Biochemist: The target is an HD domain protein from unclassified Caudoviricetes, or possibly one domain of it: MVDKIKEERYSGCNLKRGRGIMLNKEEVYKLIDQVYHSVVLVRKSHEGQLYGNKPYIYHLNQVRDSVINLEFPDTSMCPYGSEDIFYKLEMVALMHDLLEDTEVTSEKLLELGYPEDVVAAIVLVTKVEGLSYTDYLRNIVKDDLAFKVKVADTYCNLTESLKDGNIKRIRKYSMQIEKLYKLRKDAV

The starting minibinder is: MKPTIDYDNLNKRGKKAYNLFLAFAKEAKDPDEAGDFLLRVARYMGFTDEEAEEIVKQYKEEN

Structural biologist: Every structure here is computed, and each verdict on binding rests on a prediction, not a measurement.

Biochemist: What happens with arginine in place of the binder's Leu20?

Structural biologist: The modelled interface improves. Leu20, in the first helix, only grazes the target's Val28 and Tyr87. Arginine lies against target Met22 and Glu83, forms a salt bridge with Glu83 and hydrogen-bonds to the backbone of Leu23. Its long, charged side chain appears to reach polar partners that leucine cannot use. The pose also shifts, and binder Arg13 trades its salt bridge with target Glu90 for contact with Phe86. This variant becomes the template for further replacements.

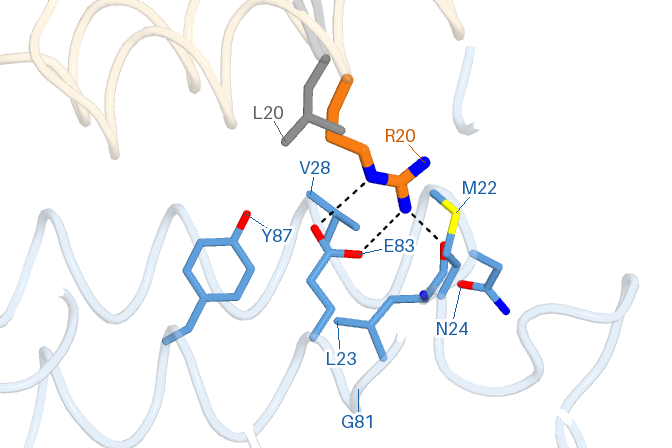
Arginine in place of Leu20, with target Met22, Leu23 and Glu83; the old side chain is gray, the new one orange and the target's residues blue. Only one of the repeated predictions is pictured each time, with dashes for its possible hydrogen bonds; the description keeps to bonds found in a majority of the models.

Biochemist: And alanine in place of Arg13, together with phenylalanine in place of Lys16?

Structural biologist: That pair brings a predicted gain, and both are kept. Arg13 has a salt bridge with target Asp65 and touches Ile68 and Phe86, but sits near the similarly charged Arg64. Alanine retains only the Phe86 contact. Lys16 also rests on Phe86, and phenylalanine adds target Asn14 and Glu83. Less repulsion and better nonpolar packing could each help, but I cannot separate the two replacements.

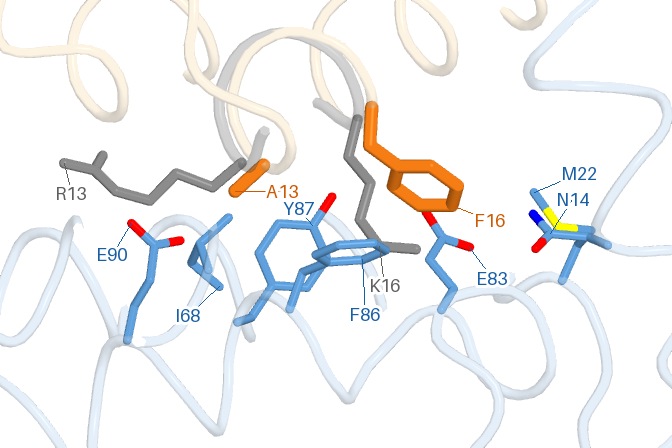
Alanine in place of Arg13 and phenylalanine in place of Lys16, with target Ile68, Glu83 and Phe86.

Biochemist: What about tyrosine in place of Arg20, with serine in place of Lys26?

Structural biologist: The modelled interface deteriorates sharply, and no reliable binding arrangement emerges. Tyrosine cannot reproduce arginine's salt bridge to target Glu83, nor serine the one from Lys26 to target Glu7. Either loss might be responsible.

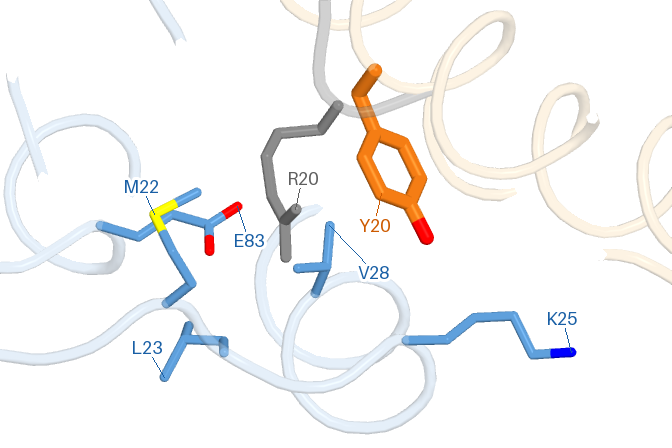
Tyrosine in place of Arg20 and serine in place of Lys26, overlaid on the template's pose with target Met22, Leu23 and Glu83.

Biochemist: Suppose the only replacement is phenylalanine in place of Arg20.

Structural biologist: The calculation strongly disfavors it and cannot place the binder with confidence. Phenylalanine offers a nonpolar surface, but no charge for target Glu83 and no side-chain donor for the Leu23 backbone. That suggests arginine's polar contacts matter to this template.

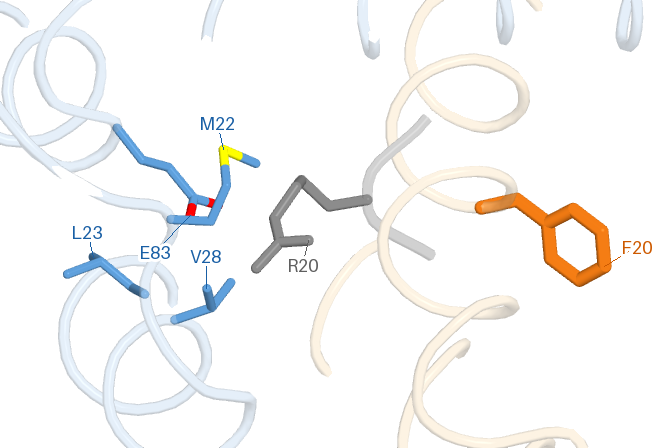
Phenylalanine in place of Arg20, overlaid on the template's pose with target Met22, Leu23 and Glu83.

Biochemist: How does leucine fare in place of Phe37, in the second helix?

Structural biologist: It gives a large predicted gain and joins the template. Phe37 touches target Lys25, Val28 and Tyr29, with a backbone hydrogen bond to Tyr29. Leucine keeps just the packing against Lys25 and Tyr29, but its neighbors do more: binder Phe24 now meets Val28 and Tyr29, and binder Val41 meets Tyr29. The smaller, still hydrophobic side chain probably lets the whole group settle against the target helix.

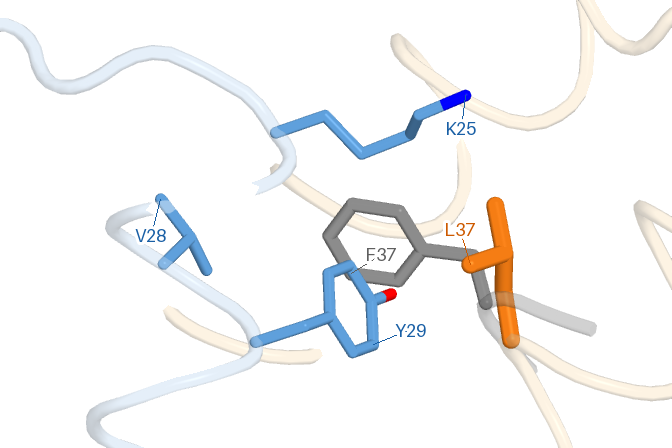
Leucine in place of Phe37, with target Lys25, Val28 and Tyr29.

Biochemist: Take isoleucine in place of Arg20 and glycine in place of Leu37.

Structural biologist: Together they cause a large predicted loss, with no dependable pose. Isoleucine cannot make arginine's bonds to target Glu83 and Leu23. Glycine has no side chain to lay against target Lys25 and Tyr29, and it tends to destabilize helices. How the blame divides is unknown.

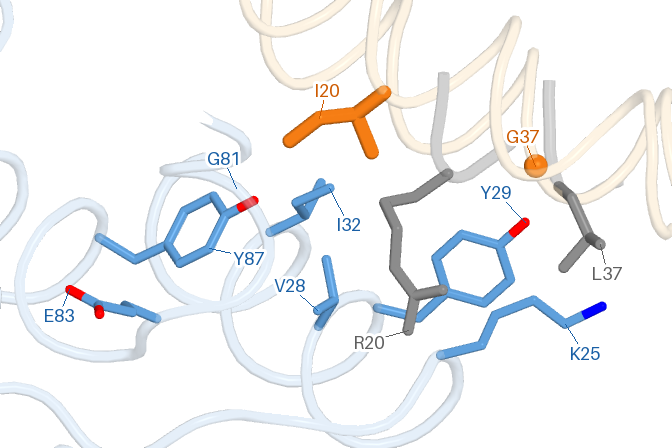
Isoleucine in place of Arg20 and glycine in place of Leu37, with target Lys25, Tyr29 and Glu83.

Biochemist: What does tryptophan do in place of Tyr44?

Structural biologist: The modelled interface deteriorates badly. Tyr44, in the second helix, nestles against target Ile32, Val35, Tyr87 and Glu90, hydrogen-bonds to Glu90 and has a backbone hydrogen bond with Arg64. Tryptophan keeps the Glu90 contact and bond, but exchanges the other partners for Ile68 and Phe86. I infer that the larger ring does not fit the site tyrosine occupies, and that a bond to Glu90 is not enough.

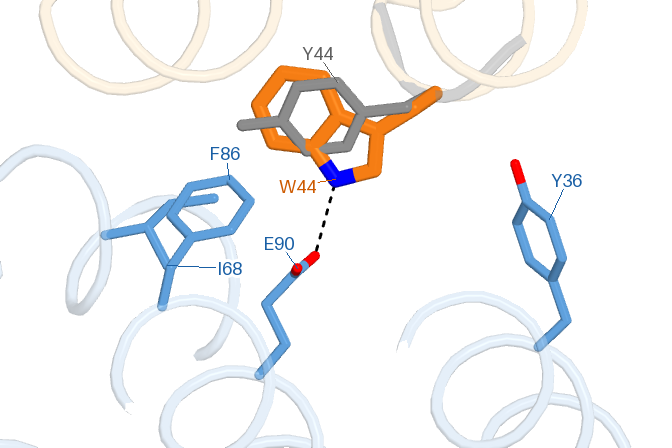
Tryptophan in place of Tyr44, with target Ile68, Phe86 and Glu90.

Biochemist: And aspartate in place of Asn11?

Structural biologist: It is heavily disfavored by the calculation. Asn11, in the loop before the first helix, rests against target Ile68. Aspartate loses that contact and brings a negative charge near target Asp65. Since the two side chains are almost the same shape, charge is the likely cause.

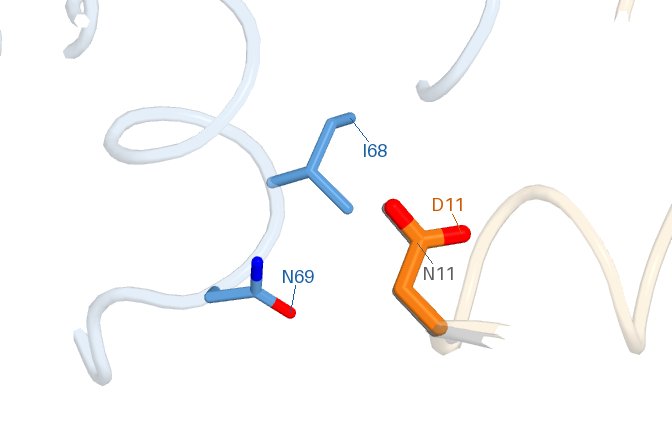
Aspartate in place of Asn11, with target Ile68 and Asn69.

Biochemist: What comes of leucine in place of Glu33?

Structural biologist: A large predicted loss, and the binder's position becomes uncertain. Glu33, in the second helix, forms a salt bridge with target Lys25, which leucine cannot do. That lysine seems to need a charged partner as well as the nonpolar contact from binder Leu37.

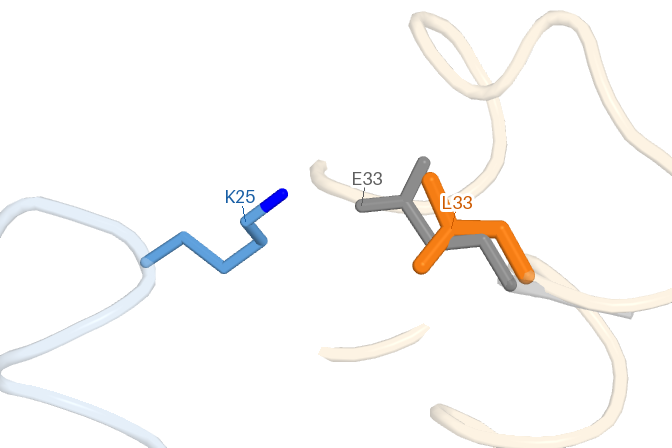
Leucine in place of Glu33, overlaid on the template's pose with target Lys25.

Biochemist: How about tryptophan in place of Arg40?

Structural biologist: The modelled interface deteriorates markedly. Arg40, also in the second helix, lies against target Tyr29 and forms a salt bridge with Asp33. Tryptophan touches Tyr29, Ile32 and Asp33 but gives up the charge pair. Meanwhile binder Phe24 and Val41 lose target Tyr29, and binder Leu37 loses Lys25. The bulky ring apparently makes its own contacts at its neighbors' expense.

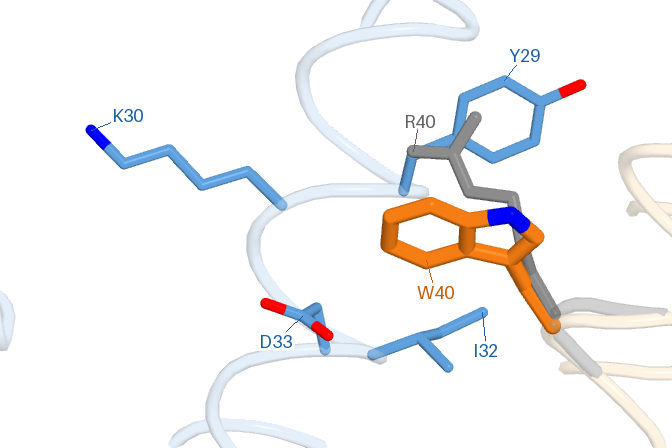
Tryptophan in place of Arg40, with target Tyr29, Ile32 and Asp33.

Biochemist: What if tyrosine stands in place of Arg20, this time alone?

Structural biologist: The predicted loss is large, and no trustworthy pose is found. So on this template, tyrosine does the damage without any replacement at binder Lys26. Its hydroxyl could donate a hydrogen bond, but that seems a poor substitute for arginine's combined hold on target Glu83 and the Leu23 backbone.

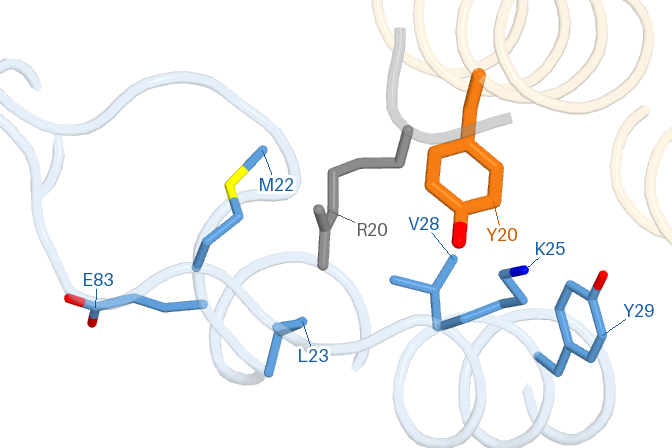
Tyrosine in place of Arg20, with target Met22, Leu23 and Glu83.

Biochemist: Consider alanine in place of Arg20, plus phenylalanine in place of Leu39.

Structural biologist: The calculation strongly disfavors the pair and leaves the arrangement unresolved. Alanine has neither the reach nor the charge for target Glu83. Leu39, in the second helix, has no consistent contact with the target, so phenylalanine there might act through the binder's own packing. Losing arginine could be explanation enough, but this variant does not isolate it.

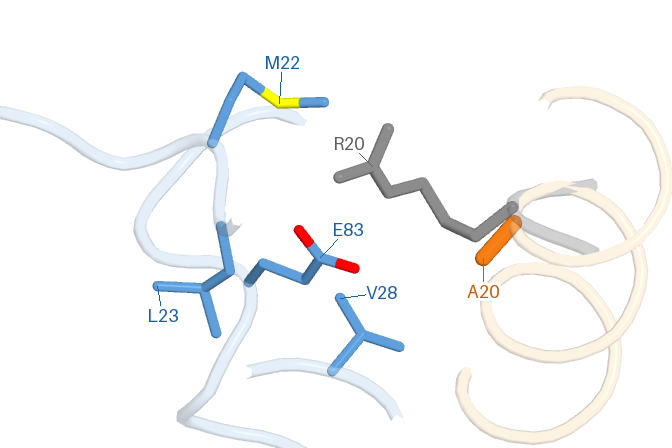
Alanine in place of Arg20, overlaid on the template's pose with target Met22, Leu23 and Glu83.

Biochemist: And glutamate in place of Leu37?

Structural biologist: The modelled interface deteriorates severely, with no convincing placement. Glutamate could in principle pair with target Lys25, but leucine lies against both that lysine and Tyr29, within a largely nonpolar cluster. Burying a charge there is probably costly. The position seems to suit a hydrophobic side chain, with leucine fitting better than phenylalanine.

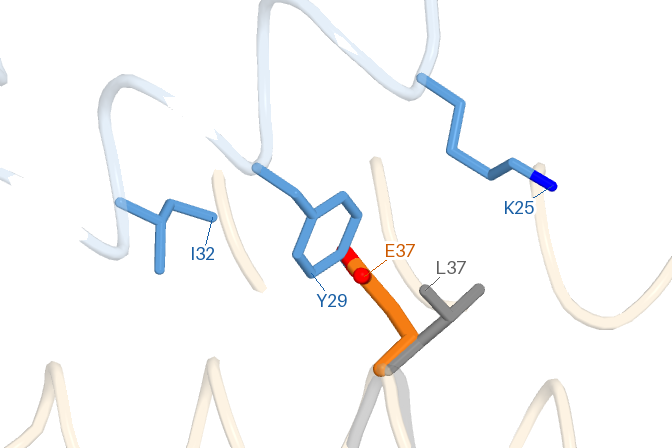
Glutamate in place of Leu37, overlaid on the template's pose with target Lys25, Tyr29 and Ile32.

Biochemist: What about leucine in place of Ala17, along with isoleucine in place of Arg20?

Structural biologist: They bring a large predicted loss, and the pose is again unreliable. Ala17, in the first helix, sits against target Tyr87, where leucine might be crowded. Isoleucine also removes arginine's bonds to target Glu83 and Leu23, so I cannot tell whether leucine alone would be tolerated.

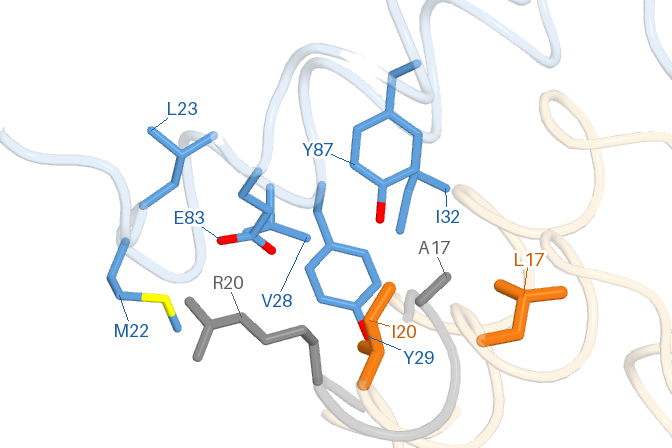
Leucine in place of Ala17 and isoleucine in place of Arg20, overlaid on the template's pose with target Leu23, Glu83 and Tyr87.

Biochemist: How does aspartate do in place of Tyr44?

Structural biologist: It is strongly disfavored by the calculation, which settles on no credible arrangement. Aspartate lacks the ring that covers target Ile32, Val35 and Tyr87, and would put a negative charge near Glu90, tyrosine's hydrogen-bond partner. Taken with tryptophan, this suggests a site selective for both shape and chemistry.

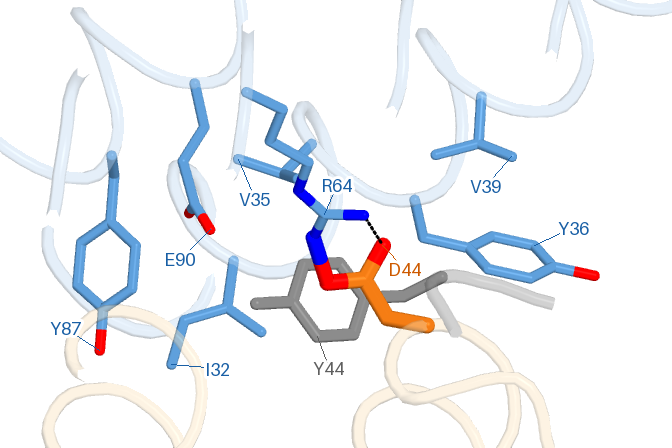
Aspartate in place of Tyr44, with target Ile32, Val35, Tyr87 and Glu90.

Biochemist: What is the effect of isoleucine in place of Ala23?

Structural biologist: The modelled interface improves, and the replacement is carried forward. Neither side chain at this first-helix position makes steady contact with the target, so the contacts do not explain the gain. An effect on the binder's own packing is possible, but only a guess.

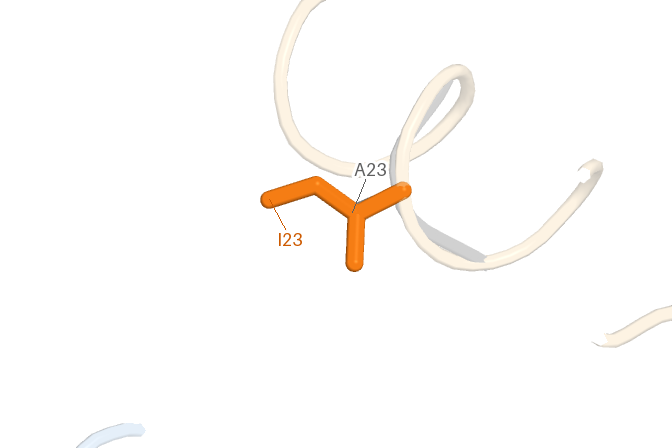
Isoleucine in place of Ala23, with no target residue near enough to be drawn.

Biochemist: And isoleucine in place of Val41?

Structural biologist: The prediction is essentially unchanged, so the template keeps valine. Val41, in the second helix, touches target Tyr29, and isoleucine reaches Ile32 as well. There appears to be room for the extra carbon, but the added contact brings no clear benefit.

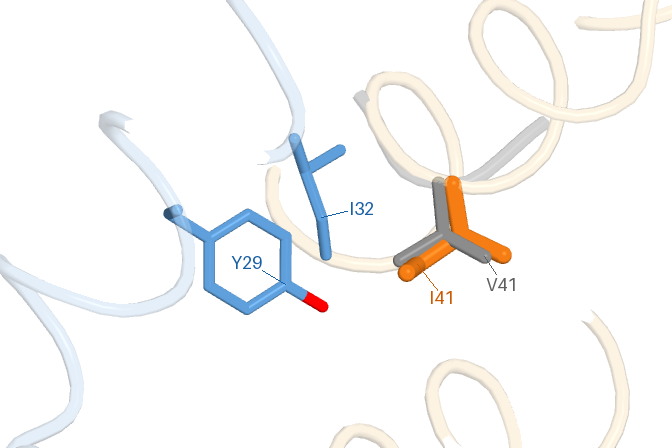
Isoleucine in place of Val41, with target Tyr29 and Ile32.

Biochemist: Which design comes out best overall?

Structural biologist: The template carrying Ala13, Phe16, Arg20, Ile23 and Leu37. Its interface is predicted with confidence, and its computed binding is far better than the starting design's.

Its sequence is: MKPTIDYDNLNKAGKFAYNRFLIFAKEAKDPDEAGDLLLRVARYMGFTDEEAEEIVKQYKEEN

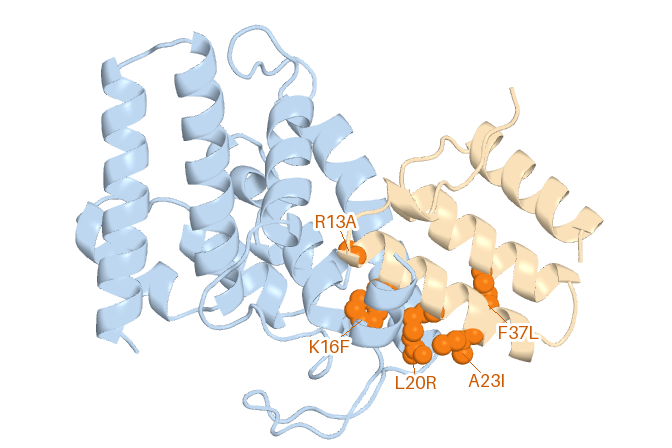
The final complex, with the target pale blue, the binder pale orange and side chains that differ from the start as orange spheres.

Biochemist: What does this target want from a binder, then?

Structural biologist: The predictions favor closely fitted nonpolar packing, supported by well-placed charges. In the binder's first helix, they favor arginine at 20, for target Glu83 and the Leu23 backbone. Leucine there gives a poorer modelled interface, and every later variant lacking arginine loses a reliable pose. Ala13 and Phe16 are favored as a pair against target Phe86, and Ile23 helps for unclear reasons. Binder Lys12 against target Ile68 and binder Arg43 against Tyr36 also belong to the interface, though neither is varied.

Around target Tyr29, the predictions favor a hydrophobic group: binder Phe24, leucine at 37, and valine or isoleucine at 41. Beside it they favor binder Glu33 for target Lys25 and binder Arg40 for target Asp33. At 44 they favor tyrosine, whose ring meets target Ile32, Val35 and Tyr87 while it hydrogen-bonds to Glu90.

They argue against negative charge at binder positions 11, 37 and 44, against tryptophan at 40 or 44, and against trading the salt bridges at 20, 33 and 40 for hydrophobic bulk.